A phenylalanine beside a proline, out on a surface loop, is the most distinctive feature of this site on a bacterial ferredoxin. The rest is a run of strands and loops carrying glutamates, a histidine and another phenylalanine. Against it sits a 94-residue minibinder that presents two helices.

Target sequence: MVWTSPSNKESTTADLIRLCCVDEVTEGKPVALNPPGLPPLAAYRVGDDYFVTHNVCTHSYSLLTDGFQEGEVIECEVHGGTFDIRSGAATGFPCRTALKTFDVVLIEGWITIVAPGAESQ

Starting binder: GRERLIEELRTVQIVIIMTREKIQYTKRKLQQTIEEERRFRRSRSSSGGSRRRRLREFEESKERLRQHIRNLRLRLKRDKIEEIVLIELVRRAA

This is the structural model for those sequences.
């Protein structure tokens, strides 16, 4: 089990959302997730690390999990714009607006995120 | 309005160019993967389950690349049609 964390923060147990098992997500095959109370999410593997972003391209209403992943880059299917999976930054035309990202914690083989707004605790 | 149509046309034209470049890049990656697999098959540096796993990884990578080329060609076809329509809409908005 490998901890992946762009934040390097300890998680808070009160505000964690369990998404999927790590073995469901492989590099190049991101997974669509639809947790209750949140917008559609995408889970990715990059090397030995796991990341979670919104799953809707900010340029179009396409799902990023229908696109093409190469390393840390996810390419939108519709117009080919790209994002950095780790930061959410829009990196390729015509995408200009970053994706929302989530802090990932690996707990007992599960990809888990910190609930939006709980990070201040 | 006409300005929005012109911006949409410009975006599609750039995407067409980029899609053609992505097709060529992806074809090069596919060729590289094929050659890497050939070198691996000639090598006896691994054995048993490890070797079978790596061979499956080569096959999966090739299939992902081939599928991406197919998807890029479909995108290119769709975008060329969109370009034709946008050119006409801009012309009519003049």
């Amino acid at each position: 089990m490998v901890w992946t964390s762009p934040s390097n923060k300890e998680s808070t147990t009160a505000d964690l959302i369990r998404l999927c098992c790590v073995d469901e997500v492989t590099e190049g095959k991101p997974v669509a997730l639809n947790p209750p109370g949140l917008p559609p999410l995408a889970a990715y593997r990059v090397g030995d690390d796991y990341f979670v972003t919104h799953n809707v391209c900010t340029h179009s209403y396409s799902l990023l999990t229908d696109g093409f992943q190469e390393g840390e880059v996810i390419e939108c299917e519709v117009h080919g714009g790209t994002f950095d999976i780790r930061s959410g930054a829009a990196t390729g035309f015509p995408c200009r607006t970053a994706l929302k990202t989530f802090d990932v914690v690996l707990i007992e083989g599960w990809i888990t995120i910190v609930a939006p707004g709980a990070e201040s605790q | 309005g006409r300005e929005r149509l012109i911006e949409e046309l410009r975006t599609v034209q750039i995407v067409i160019i980029m899609t053609r470049e992505k097709i060529q890049y992806t074809k090069r990656k596919l060729q590289q993967t094929i050659e890497e697999e050939r070198r691996f098959r000639r090598s006896r540096s691994s054995s048993g389950g490890s070797r079978r796993r790596r061979l499956r990884e080569f096959e999966e990578s090739k299939e992902r690349l081939r599928q991406h080329i197919r998807n890029l060609r479909l995108r290119l076809k769709r975008d060329k049609i969109e370009e034709i329509v946008l050119i006409e809409l801009v012309r009519r908005a003049a």

All the structures and outcomes here are computed at the binding interface, not measured.

The binder's first helix lays Thr11, Ile14 and Met18 on target Phe93, Val15 on His79, Lys22 on Glu75, and Tyr25 and Lys29 on Glu70. Its second helix contributes Arg64, His68, Arg75 and Arg78. Each candidate is compared with the template it is made from, meaning the best design so far.

## Candidate 1: R75Y

Binder Arg75, on the second helix, forms a salt bridge with target Glu75 and hydrogen-bonds to the backbone of Glu77. Compared with the template, the binder carrying R75Y shows a large predicted loss of affinity. No reliable pose emerges, plausibly because a neutral ring cannot replace the charge pairing.

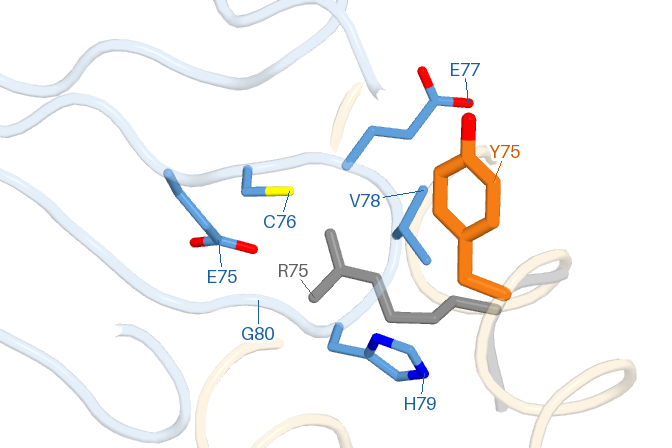
R75Y overlaid on the template's pose near target Glu75 and Glu77, with the old side chain gray, the new one orange and target residues blue. Dashes in these pictures mark polar contacts in a single prediction; the description keeps to bonds found in a majority of the models.

## Candidate 2: R75D

The same arginine, paired with target Glu75, now becomes aspartate. For mutant R75D, predicted binding is greatly diminished, and the binder cannot be placed with confidence. A short acidic side chain would lose the bridge and probably repel the target's glutamates too.

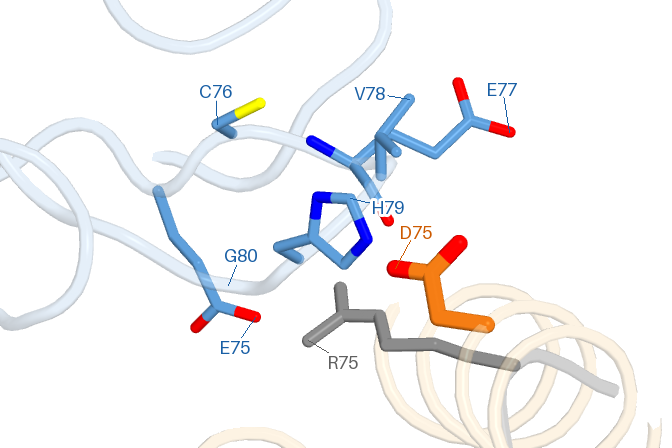
R75D overlaid on the template's pose, beside target Glu75 and Glu77.

## Candidate 3: R4A

Binder Arg4, early in the first helix, makes no steady contact with the target. Given R4A, the model expects essentially unaltered binding. Alanine makes none either, so this charge seems too remote to matter. The template stays.

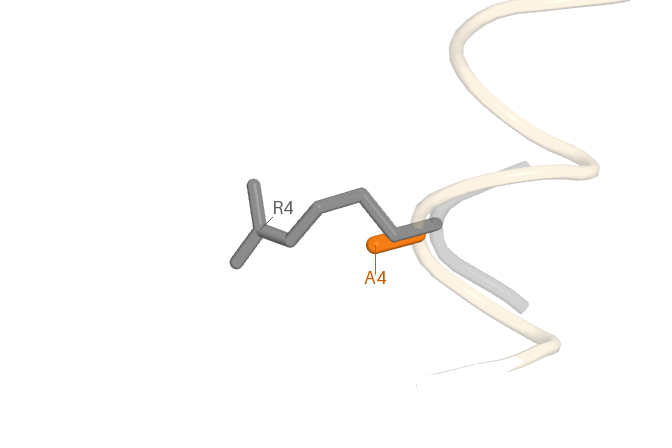
R4A, with no target residue near enough to draw.

## Candidate 4: V15F/R78E/E82L

Binder Val15 rests on target His79, Arg78 lies against Val78 and hydrogen-bonds to its backbone, and Glu82 just grazes His79. With V15F/R78E/E82L, affinity will probably decrease. The pose becomes uncertain. Crowding by phenylalanine or a new negative charge near an acidic loop could be responsible, but the edits cannot be separated.

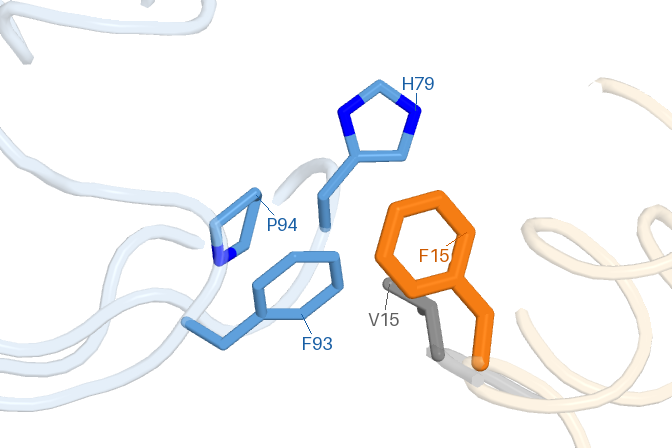
V15F among target His79, Phe93 and Pro94.

## Candidate 5: K22F

Binder Lys22 reaches from the first helix to lie along target Glu75, form a salt bridge with it and hydrogen-bond to the Gly80 backbone. Following K22F, modelled binding is sharply reduced. No dependable pose remains, presumably because phenylalanine can make neither polar interaction.

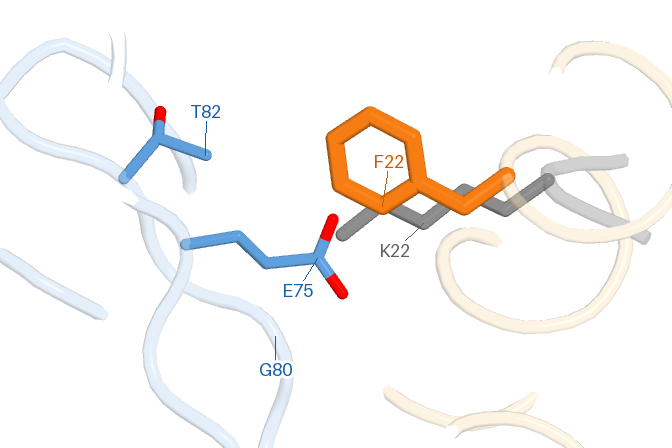
K22F overlaid on the template's pose, by target Glu75, Gly80 and Thr82.

## Candidate 6: I14V/R75M/E82F

Binder Ile14 packs against target Phe93, Arg75 holds Glu75 and the Glu77 backbone, and Glu82 brushes His79. Relative to the template, I14V/R75M/E82F shows a large computed loss of affinity, with no settled pose. Methionine is long but uncharged, which fits the earlier losses at binder position 75, though the other edits may contribute.

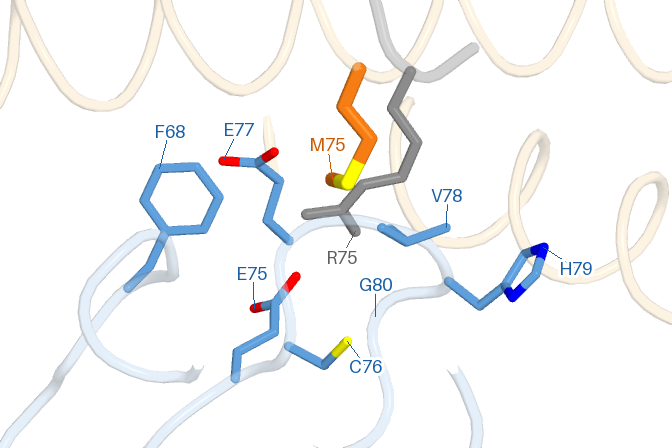
R75M beside target Phe68 and the stretch from Glu75 to Gly80.

## Candidate 7: R75L

Leucine replaces binder Arg75, the partner of target Glu75 and the Glu77 backbone. Mutant R75L has greatly diminished predicted binding and no trustworthy pose. Leucine suits a helix well, so the likelier problem is a hydrocarbon facing oxygens that need a hydrogen-bond donor.

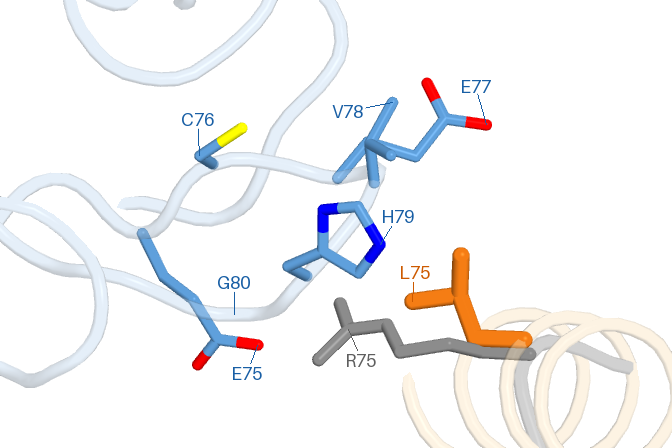
R75L overlaid on the template's pose, near target Glu75, Glu77 and Val78.

## Candidate 8: R75K

Lysine keeps the positive charge that binder Arg75 offers target Glu75. Given R75K, the model expects diminished binding, though less severely than with the other substitutions here. The pose is still uncertain. Charge apparently helps, but arginine's longer reach and broad guanidinium may be needed to engage a carboxylate and the backbone together.

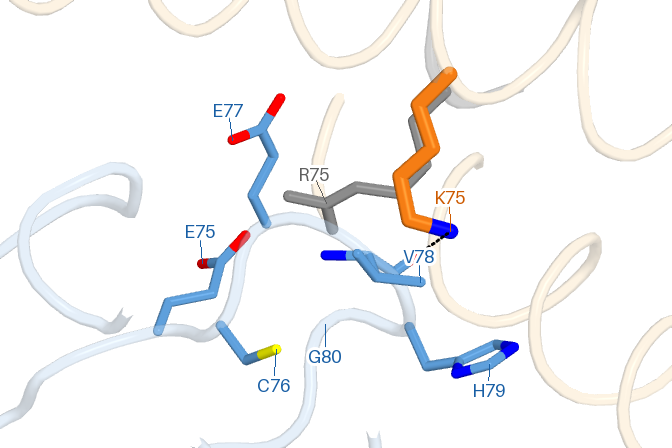
R75K facing the target segment from Glu75 to Gly80.

## Candidate 9: S61Y

Binder Ser61, on the second helix, has no lasting contact with the target. With S61Y, affinity will probably increase. The tyrosine lies against target Glu70 and hydrogen-bonds to it, while binder Tyr25 loses its hydrogen bond to that glutamate and Lys29 its salt bridge. The exchange seems worthwhile, perhaps because the ring extends the second helix's hold on the site. S61Y enters the template.

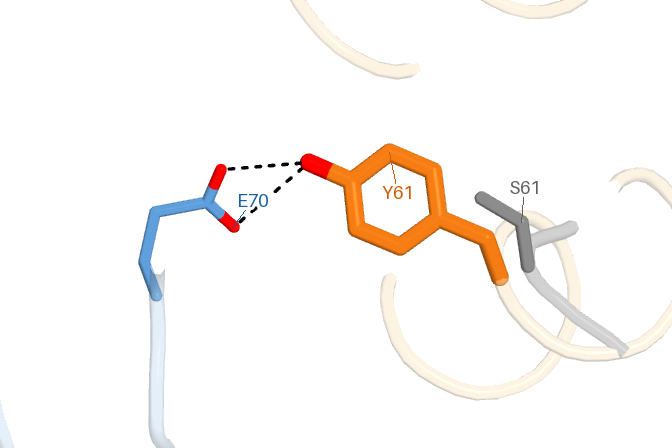
S61Y next to target Glu70.

## Candidate 10: S47G/I84R/V85I

Binder Ser47 is in the connecting loop, and Ile84 and Val85 are late in the second helix; none steadily touches the target. Following S47G/I84R/V85I, predicted binding is enhanced. The new residues make no steady contact either, so the contacts do not explain the gain and no single edit can be credited. All three are carried forward.

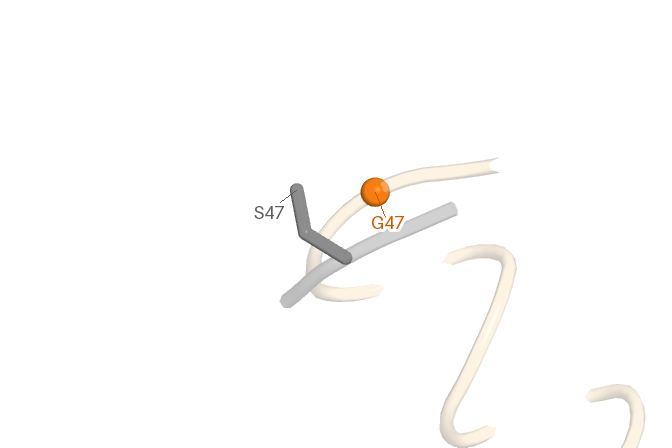
S47G, with no target residue close enough to show.

## Candidate 11: R64Q

Binder Arg64 lies against target Gly28 and Phe68 and hydrogen-bonds to the Gln69 backbone. Against the template, R64Q shows a predicted loss of affinity. Glutamine only skims target Glu27, Gly28, Lys29 and Phe68, and binder Tyr61 lets go of Glu70 as Tyr25 regains its hydrogen bond there. The shorter side chain seems unable to hold this end of the interface in place.

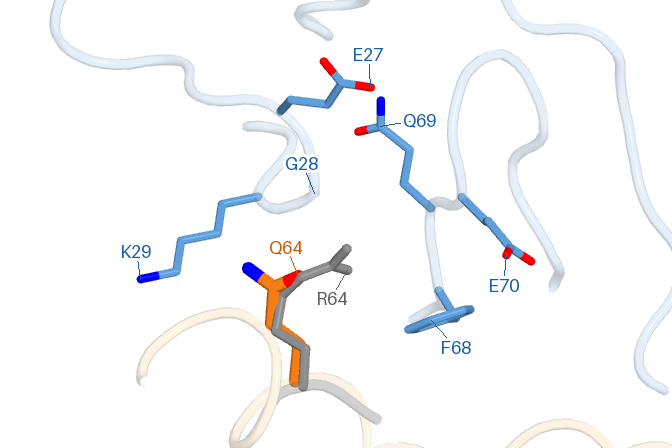
R64Q near target Gly28, Phe68, Gln69 and Glu70.

## Candidate 12: I14A/N71A/R75Q

Binder Ile14 sits on target Phe93, and Asn71 brushes Glu77. Arg75 pairs with Glu75 and, in this template, hydrogen-bonds to the backbones of Cys76 and Glu77. For mutant I14A/N71A/R75Q, computed binding is greatly diminished and no reliable pose appears. Losing the arginine could suffice, but alanine would also offer Phe93 less surface.

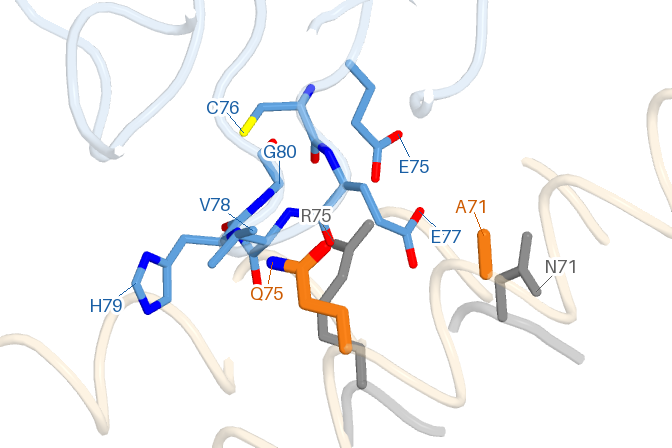
R75Q and N71A overlaid on the template's pose, along target Glu75 to Gly80.

## Candidate 13: V15S/Y61R/H68Y

Binder Val15 touches target His79, Tyr61 engages Glu70, and His68 rests on Phe68. Given V15S/Y61R/H68Y, the model expects diminished binding.

Ser15 still meets His79, and Tyr68 keeps Phe68 while adding packing and a hydrogen bond to Glu75, but Arg61 hardly reaches Glu70. Elsewhere, binder Arg75 gains target Val78 and Glu82 hydrogen-bonds to His79, whereas Met18 leaves Phe93 and Arg78 loses its backbone bond. The lost packing may outweigh the gains, though no edit can be singled out.

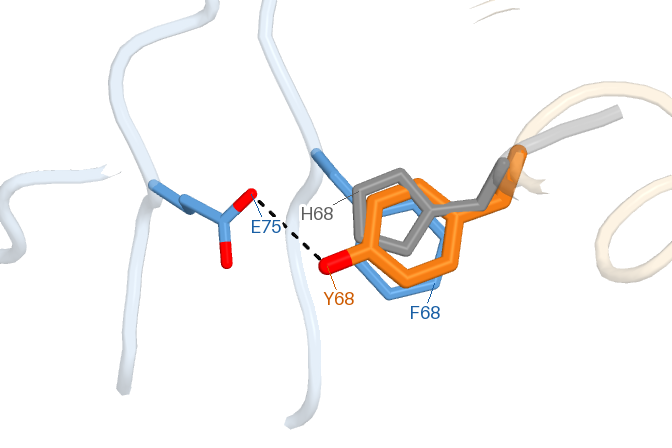
H68Y beside target Phe68 and Glu75.

## Candidate 14: R64E

This edit reverses the charge of binder Arg64, which spans target Gly28, Phe68 and the Gln69 backbone. With R64E, affinity will probably fall steeply. The binder finds no convincing pose. Glutamate cannot donate a hydrogen bond to the backbone, and may be repelled by target Glu27 and Glu70.

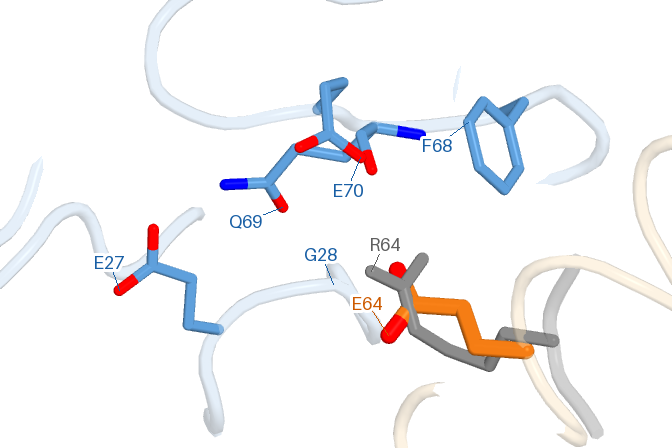
R64E overlaid on the template's pose, among target Glu27, Phe68, Gln69 and Glu70.

## Candidate 15: Y61I/R64Q/R75L

Binder Tyr61 holds target Glu70, Arg64 covers Gly28, Phe68 and Gln69, and Arg75 ties Glu75 to the neighboring backbone. Following Y61I/R64Q/R75L, modelled binding is sharply reduced, with no dependable pose. Both arginine edits were unfavorable alone, so this says little about isoleucine at binder position 61.

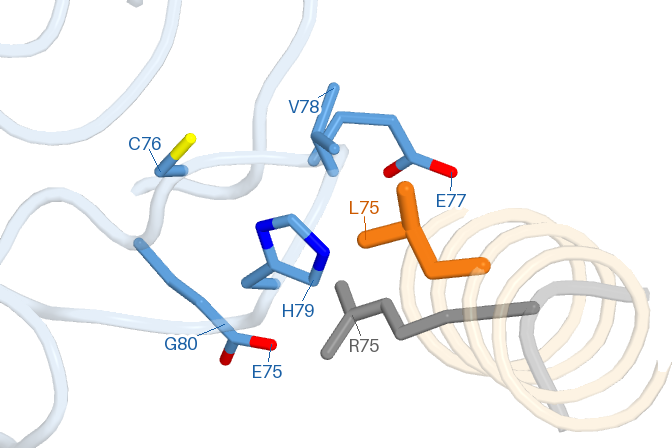
R75L overlaid on the template's pose, opposite target Glu75, Cys76 and Glu77.

## Candidate 16: R64F

An aromatic ring replaces binder Arg64, which packs against target Gly28 and Phe68 and bonds to the Gln69 backbone. Compared with the template, R64F shows a large predicted loss of affinity.

The ring meets Phe68 and Glu70, but the Gly28 contact and the backbone bond disappear, and binder Tyr61 stops packing on Glu70. Binder Arg75 gains target Val78, and Arg78 forms a salt bridge with Glu77, evidently without compensating. Taken with glutamine and glutamate, this suggests the position needs a long, positively charged hydrogen-bond donor.

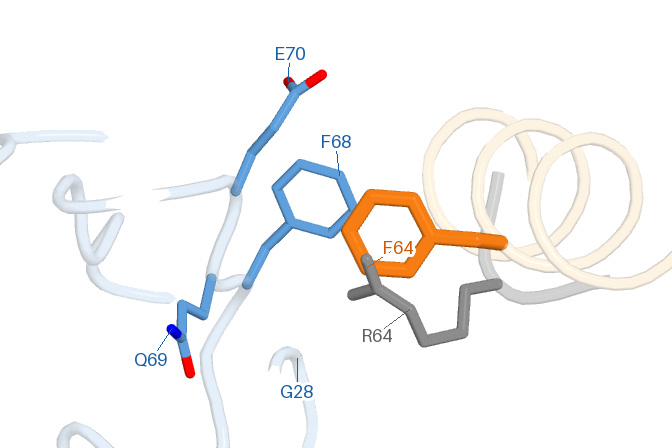
R64F among target Gly28, Phe68, Gln69 and Glu70.

## Candidate 17: K29E/L65F/R75K

Binder Lys29 now only grazes target Glu70, Leu65 brushes Phe68, and Arg75 holds Glu75 and the adjacent backbone. Mutant K29E/L65F/R75K has greatly diminished predicted binding, and its pose is uncertain. R75K alone cost less on an earlier template, so a new acid near Glu70 or extra bulk near Phe68 may add to the damage.

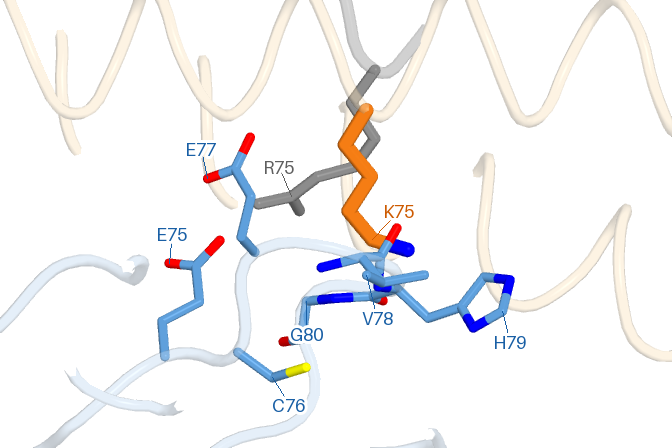
R75K overlaid on the template's pose, by target Glu75, Cys76 and Glu77.

## Candidate 18: D79T

Binder Asp79, a helical turn beyond Arg75, makes no steady target contact. Given D79T, the model expects greatly improved binding.

Threonine itself only brushes target Val78 and His79. Around it, binder Arg75 now packs against Val78 and Glu82 hydrogen-bonds to His79, while Arg78 loses its bond to the Val78 backbone. Those same shifts appeared in candidate 13, so they cannot be the whole explanation. Removing a negative charge may free the binder's arginines and ease its approach to an acidic surface. D79T joins the template.

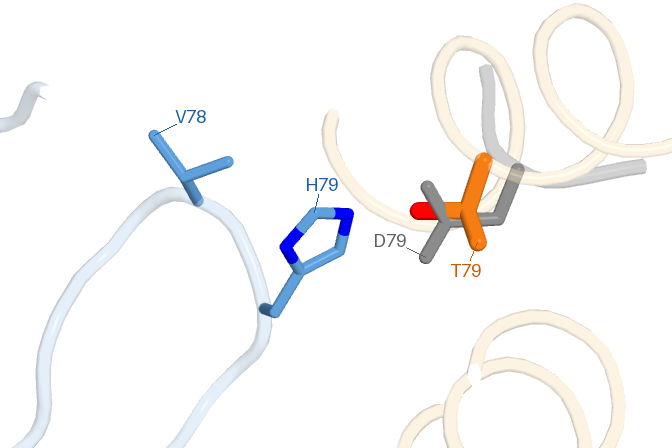
D79T near target Val78 and His79.

## Candidate 19: S46G

Binder Ser46, in the connecting loop, has no steady contact with the target. With S46G, affinity will probably stay put. Glycine makes no steady contact either, and although binder Arg78 recovers its hydrogen bond to the target's Val78 backbone, that brings no evident benefit. The edit is not kept.

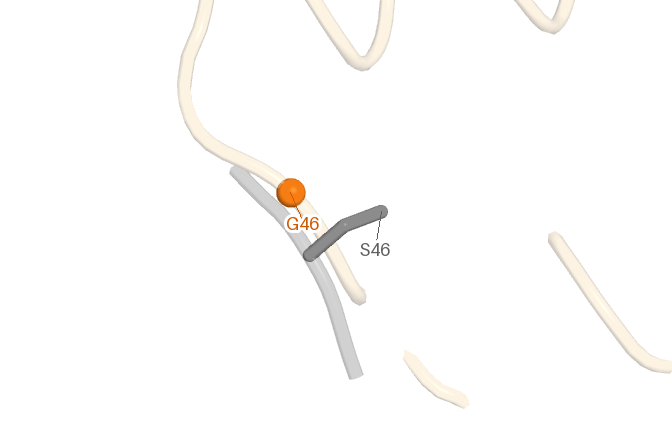
S46G, with no target residue within drawing range.

## The resulting design

The best design is candidate 18, carrying S47G/S61Y/D79T/I84R/V85I. It is predicted to bind far better than the starting design, with a confidently modelled interface.

Final binder: GRERLIEELRTVQIVIIMTREKIQYTKRKLQQTIEEERRFRRSRSSGGGSRRRRLREFEEYKERLRQHIRNLRLRLKRTKIEERILIELVRRAA

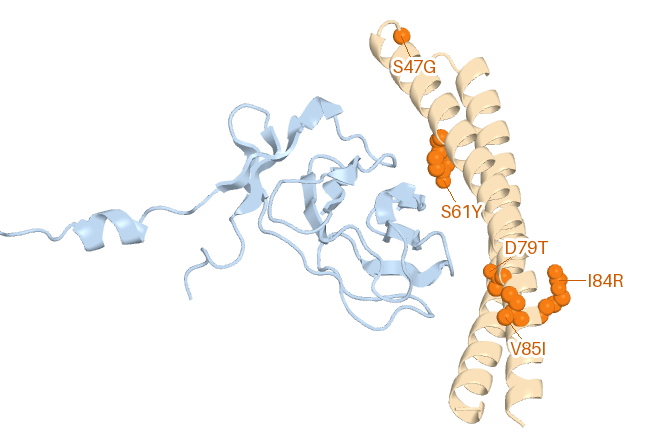
The whole final complex, with the target pale blue, the binder pale orange and the side chains that differ from the start as orange spheres.

## What this target wants

The predictions favor long, positively charged side chains that meet the target's glutamates and backbone oxygens. Binder Arg75 is the clearest case: in the final model it forms salt bridges with target Glu75 and Glu77, hydrogen-bonds to the Cys76 and Glu77 backbones, and lies along Glu77, Val78 and His79. Even lysine falls short there. Binder Lys22 also pairs with Glu75, and Arg64 secures the patch around Gly28, Phe68 and Gln69.

Around these anchors, the predictions favor tyrosine at binder position 61, against target Glu70, and neutral threonine over aspartate at 79. The final model also keeps binder Thr11, Ile14, Val15 and Met18 against target His79, Phe93 and Pro94, with His68 on Phe68, Arg78 paired with Glu77, and Glu82 bonded to His79. None of these supporting residues was edited alone, so their preferences are less certain.

The predictions argue against trading the charged anchors for aromatic, aliphatic or shorter polar side chains, and against placing acids opposite the target's glutamates.